User: A tryptophan in a surface loop marks this site on the fibronectin type-III domain of human Fibronectin type 3 and ankyrin repeat domains protein 1. The binder is a nanobody, numbered sequentially along its chain.

Target: PPSKPHPPVVGKVTHHSIELYWDLEKKAKRQGPQEQWFRFSIEEEDPKMHTYGIIYTGYATKHVVEGLEPRTLYRFRLKVTSPSGECEYSPLVSVSTTREP

Starting nanobody: QVQLQESGGGLVQAGGSLRLSCAVSGSISSLNIMGWYRQAPGKQREFVASIDSHGEKPYRDSVKGRFTISRDNAKNTVYLQMNSLKPEDTAVYYCNAVQASPRRRRGGGDYWGQGTQVTVSS

In silico complex, binder last:
Amino acid sequence: PPSKPHPPVVGKVTHHSIELYWDLEKKAKRQGPQEQWFRFSIEEEDPKMHTYGIIYTGYATKHVVEGLEPRTLYRFRLKVTSPSGECEYSPLVSVSTTREP
Amino acid sequence: QVQLQESGGGLVQAGGSLRLSCAVSGSISSLNIMGWYRQAPGKQREFVASIDSHGEKPYRDSVKGRFTISRDNAKNTVYLQMNSLKPEDTAVYYCNAVQASPRRRRGGGDYWGQGTQVTVSS
């Protein structure tokens, strides 16, 4: 099973977008045979229901979450899916968008 | 609810071909990734191939050049064309689909089929 990943790292933040990246998790998962493929998902927590929606899934190590509201707190986690299809989740990272310019 | 149904498995001699299909039904919105995994008896399930919304098609190294993944968006179906089959390709093949909900819309999920048996005899 995959090891528990670190939360995605917050990059550039604007009033309507949040950049997230996890390059180190991909590098950490590429040990052993060349045929190991890990898939990454970014999930956003619904603050009222405490459920999660998948907002990105794929093989990249960066994603810009767009269409967000200004001055709003968002919570994200990284889901890592191993080549066997088993998955593990990071802790949440909390980040607020800025005010409008 | 999204449901996945694999078909097209069977028994084939080494060197032969099979085409697997995975039909997606239920409450479908857009699918981001569809793909195939396989599991042989007593072994860990392993990635075979996937196709994402941009048309990228990663393959397991051992099947590259022999297997081709494709998707028919009108039918919500993914295919795996398997050529030059070898006994080591014997496994149950599982379809996987992931549905993302962009921007705070709730929904989506990571869905798996029940599997289809592929047996390659020498």

How do they meet?

Advisor: The nanobody's framework and CDR2 cover that tryptophan, the target's Trp37, while CDR3 lies along the target strand running from Ile54 to Thr57. All structures and outcomes here are computed, so they are plausible but untested. Each variant is compared with the baseline, the best design so far.

User: What does G108S do in CDR3?

Advisor: The modelled interface improves greatly, making this the baseline. Glycine has no lasting contact, whereas Ser108 rests against the target's Ile54 and hydrogen-bonds to its backbone. The small hydroxyl probably fastens the loop to the strand.

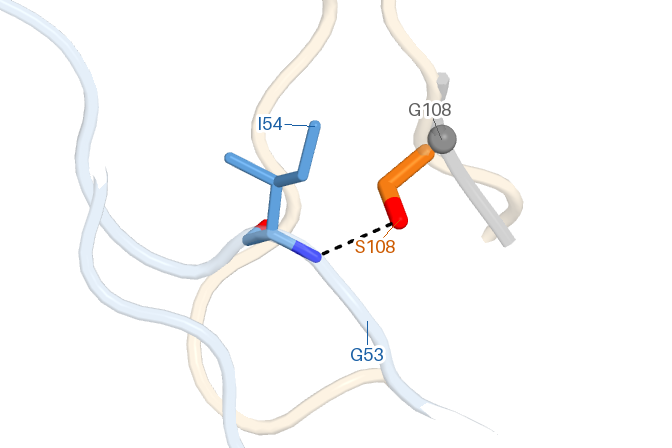
G108S, with the old residue gray, the new orange, and target Gly53 and Ile54 blue. Throughout, dashed lines are the polar contacts of just the one model drawn; the text goes by what most predictions agree on, which may be fewer bonds.

User: And S108E?

Advisor: It is strongly disfavored by the calculation. Serine's hydrogen bond gives way to an uncertain placement of the nanobody. Glutamate is longer and cannot donate that bond, which may be why.

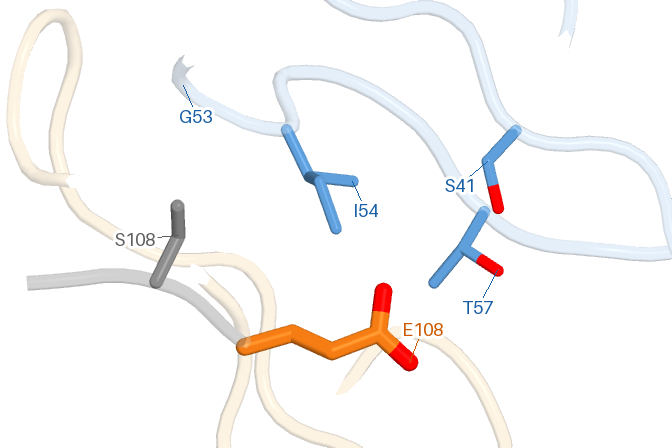
S108E beside target Ser41, Gly53, Ile54 and Thr57.

User: What about R104G with S108G?

Advisor: That variant is far inferior by the score. Arg104's salt bridges to target Glu44 and Asp46 disappear, as does serine's backbone bond. Reverting position 108 could explain the drop alone, so the arginine's share is unclear.

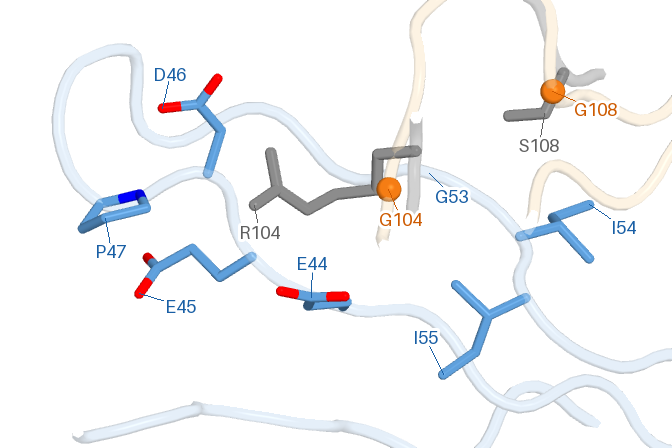
R104G and S108G with target Glu44, Asp46, Gly53 and Ile54.

User: How do N96W and S101P fare together?

Advisor: They are expected to hurt badly, leaving no reliable pose. In the baseline, Asn96 hydrogen-bonds to target Arg39, and Ser101 pairs backbones with target Ile54. Tryptophan may crowd the arginine, and proline lacks a backbone NH; either could be responsible.

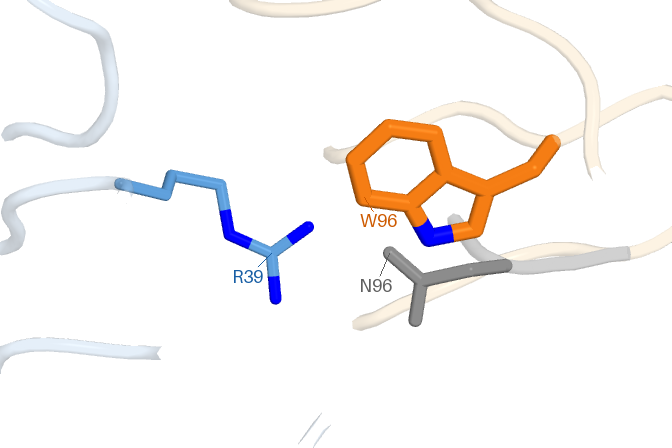
N96W near target Arg39.

User: And the nanobody's Y59W with S101G?

Advisor: The modelled interface deteriorates sharply. Gly101 keeps the backbone pairing, but Trp59 trades a backbone bond to target Trp37 for contact with the target's own Tyr59. The nanobody's Arg60 also loses its salt bridge to target Glu35. This suggests a disturbed CDR2, though glycine's flexibility may contribute.

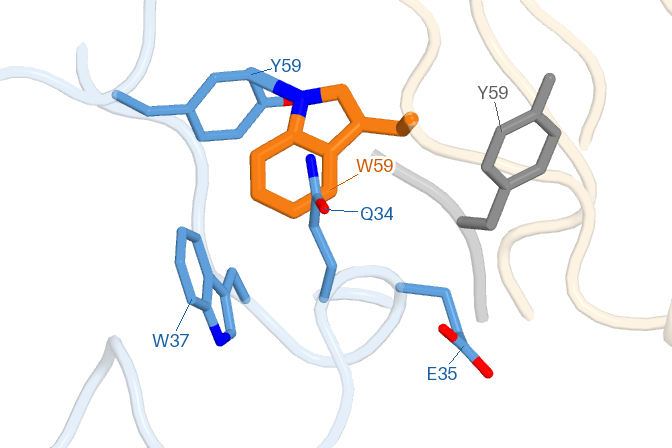
Y59W among target Gln34, Glu35, Trp37 and Tyr59.

User: What comes of P58L plus S101R?

Advisor: The pair is heavily disfavored by the calculation. Pro58 originally sits against target Trp37 and Tyr59, and Ser101 lies along the strand. The variant has no dependable placement, so contacts cannot show which swap is at fault.

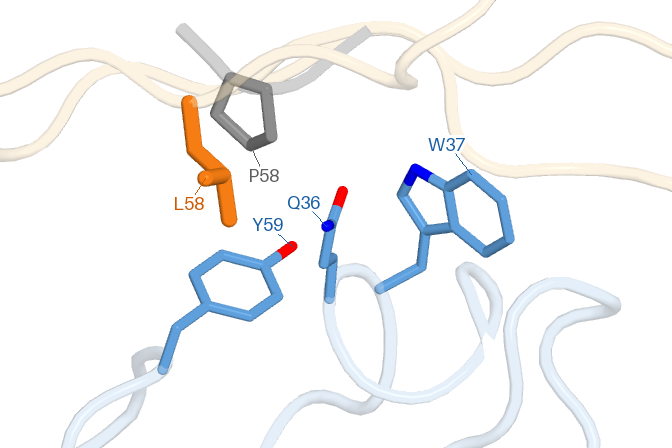
P58L with target Gln36, Trp37 and Tyr59.

User: How about A100L with D110A?

Advisor: By the score it is much inferior, and its pose is unresolved. Baseline Ala100 nestles against target Ile54, Ile55 and Tyr56, while Asp110 forms salt bridges with target Arg39 and Lys79. Crowding and lost charge pairing are both plausible causes.

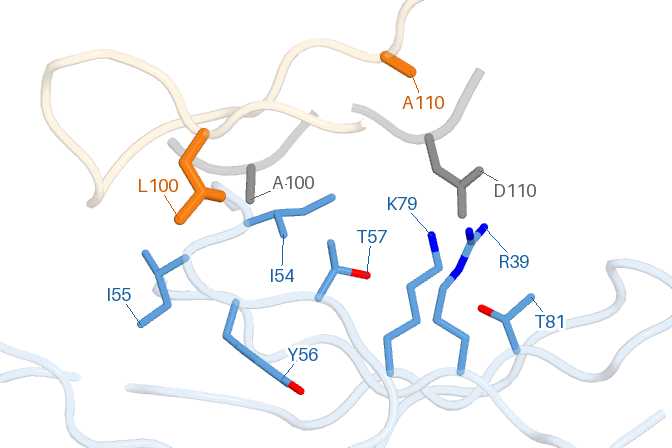
A100L and D110A with target Arg39, Ile54, Ile55, Tyr56 and Lys79.

User: What does N32Q do in CDR1?

Advisor: It is expected to hurt considerably. Asparagine touches target Thr57; glutamine also bonds to that residue's backbone and reaches target Tyr56. However, framework contacts with the target's Pro83 to Gly85 loop are lost, so the local gain may shift the whole nanobody.

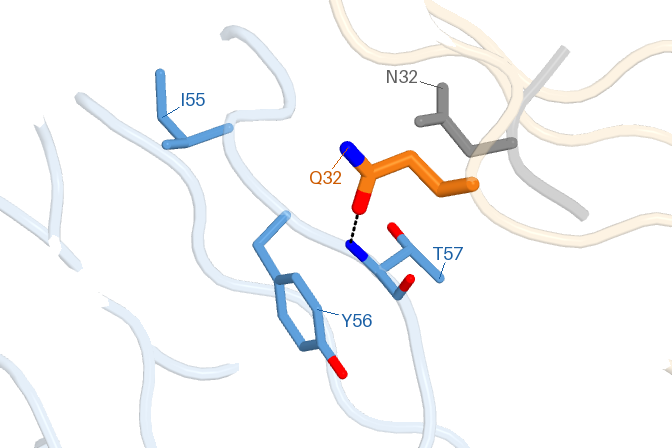
N32Q beside target Ile55, Tyr56 and Thr57.

User: And A100F alone?

Advisor: The modelled interface deteriorates markedly. Of alanine's target neighbors, phenylalanine keeps only Ile55, and the nanobody's Arg103 and Arg104 lose some packing. The ring seems too large for CDR3 to stay seated.

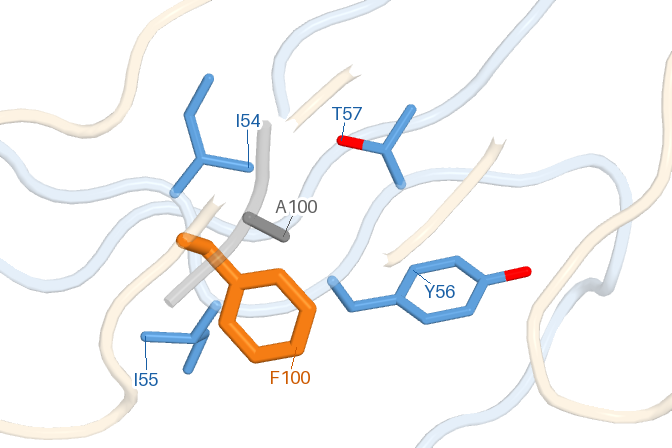
A100F with target Ile54, Ile55, Tyr56 and Thr57.

User: What happens with P58M in CDR2?

Advisor: It is favored by the calculation and becomes the baseline. Methionine keeps proline's contact with target Tyr59 and reaches target Phe38 in place of Trp37. A flexible, nonpolar chain may suit this aromatic patch, enough to offset losses such as Asp110's salt bridge to target Arg39.

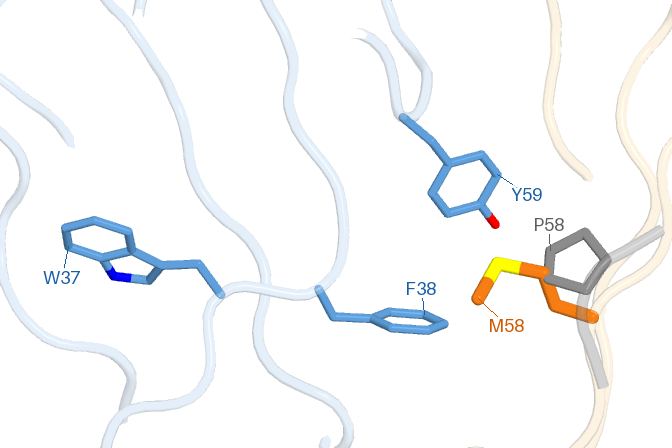
P58M among target Trp37, Phe38 and Tyr59.

User: How does V98I compare?

Advisor: It is far inferior by the score. Both side chains touch target Arg39 and Thr57, so the contacts don't explain the difference. There may be no room for another carbon.

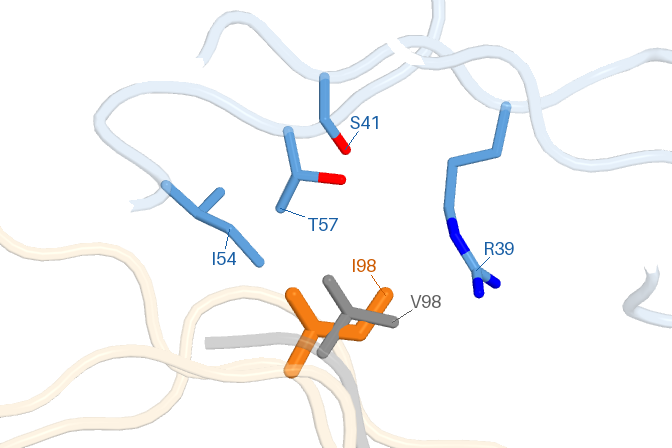
V98I near target Arg39, Ser41, Ile54 and Thr57.

User: And R105S with G109S?

Advisor: Together they are strongly disfavored by the calculation, with no trustworthy pose. Baseline Arg105 has no stable target partner, and Gly109 only grazes target Ile54. An altered loop shape, perhaps from losing glycine's freedom, is one possibility.

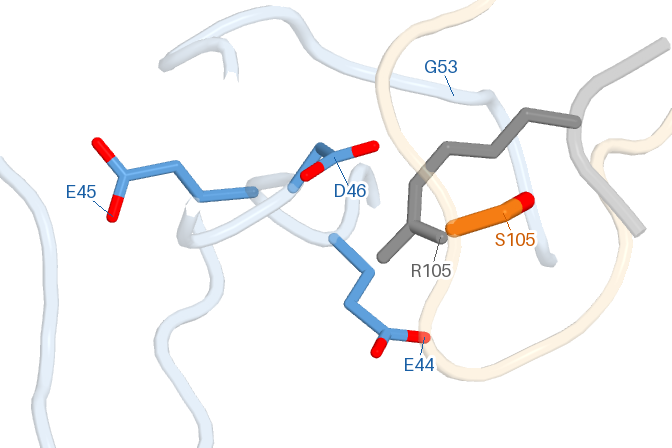
R105S overlaid on the baseline pose, with target Glu44, Glu45, Asp46 and Gly53.

User: What about S108R?

Advisor: This swap is expected to hurt severely, and the nanobody's position becomes uncertain. Like glutamate, arginine probably cannot fit where serine meets the backbone of target Ile54. Poor results with both charges point toward size.

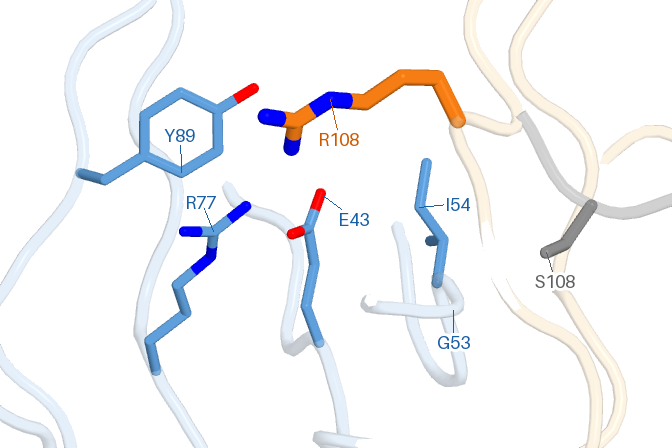
S108R overlaid on the baseline pose, with target Glu43, Gly53, Ile54, Arg77 and Tyr89.

User: And D110R?

Advisor: The modelled interface deteriorates drastically, leaving no settled arrangement. Aspartate pairs with target Lys79, whereas arginine would likely be repelled by both that lysine and target Arg39.

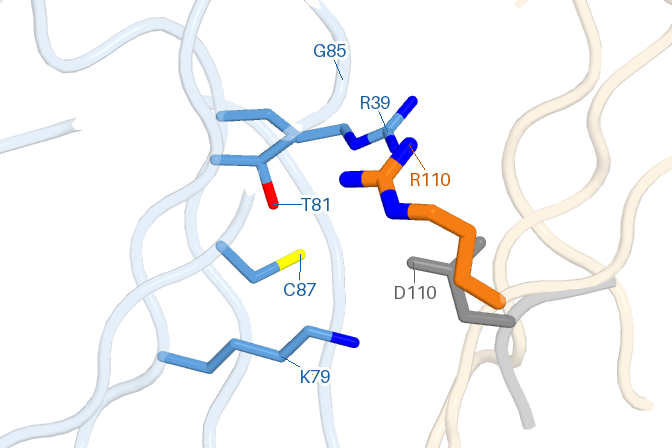
D110R overlaid on the baseline pose, with target Arg39, Lys79 and Thr81.

User: How does A100V with R105T fare?

Advisor: It is superior by the score, and both swaps join the baseline. Valine keeps target Ile54 and Ile55 but gives up Tyr56, while position 105 has no lasting contact before or after. The nanobody's Val98 now meets target Ile54, and Asp110 regains its bridge to target Arg39. A compact, branched side chain may suit the strand, but neither swap can be credited alone.

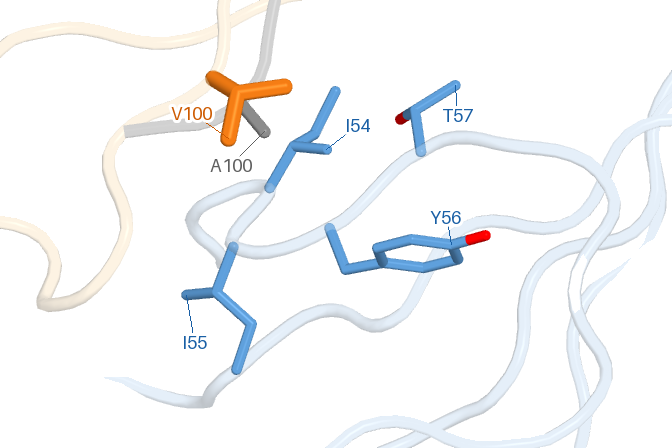
A100V beside target Ile54, Ile55, Tyr56 and Thr57.

User: What about E56S with T105R?

Advisor: The combination is disfavored by the calculation. Neither nanobody position holds a target contact in either form, so the contacts offer no explanation. Both swaps make the nanobody more positive, which might matter.

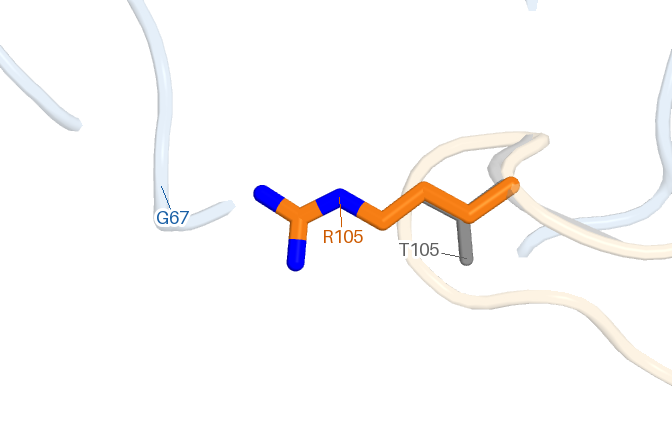
T105R with target Gly67.

User: And I28L?

Advisor: It is about level by the score, so the baseline stays. Neither side chain at this CDR1 position steadily engages the target, consistent with a neutral swap.

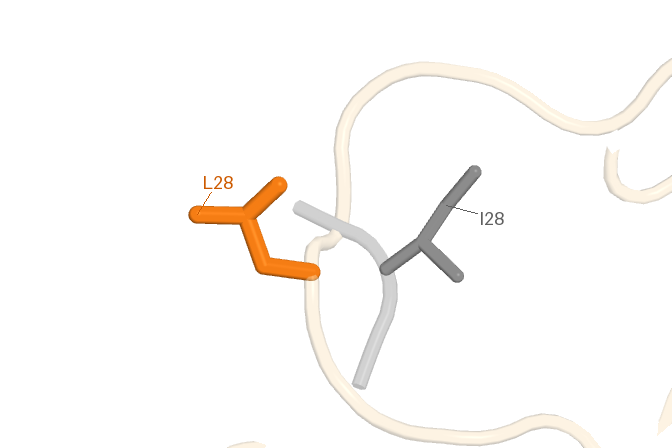
I28L, with no target residue close enough to draw.

User: Which design is best overall?

Advisor: The one carrying G108S, P58M, A100V and R105T. It is far superior to the start by the score, and its interface is predicted with confidence.

Final nanobody: QVQLQESGGGLVQAGGSLRLSCAVSGSISSLNIMGWYRQAPGKQREFVASIDSHGEKMYRDSVKGRFTISRDNAKNTVYLQMNSLKPEDTAVYYCNAVQVSPRRTRGSGDYWGQGTQVTVSS

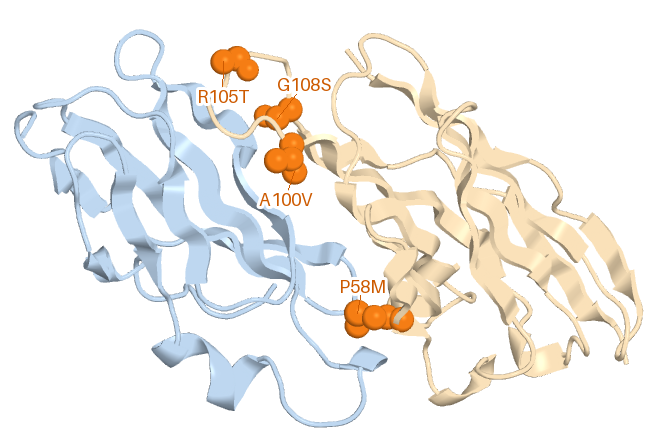
The final complex, with the target pale blue, the nanobody pale orange and the changed side chains as orange spheres.

User: What does this target want from a binder?

Advisor: The predictions favor a CDR3 fitted closely around the target's Ile54. That means backbone pairing from Ser101, compact nonpolar side chains at 98 and 100, and a small hydrogen-bond donor at 108, where serine gives the clearest single gain.

Around that core, the favored design matches charges. The nanobody's Asp110 faces target Arg39 and Lys79, its Arg103 and Arg104 face the target's Glu44 and Asp46 patch, and its Arg60 pairs with target Glu35. Asn96 adds a hydrogen bond to target Arg39. Flexible, nonpolar Met58 lies against target Trp37 and Tyr59 in the final model, while the framework holds the target's Pro83 to Gly85 loop.

The predictions argue against long charged side chains at nanobody position 108, a positive charge at 110, a bulky ring at 100, and even one extra carbon at 98 or 32. They also suggest judging any new contact by what it costs elsewhere in the interface.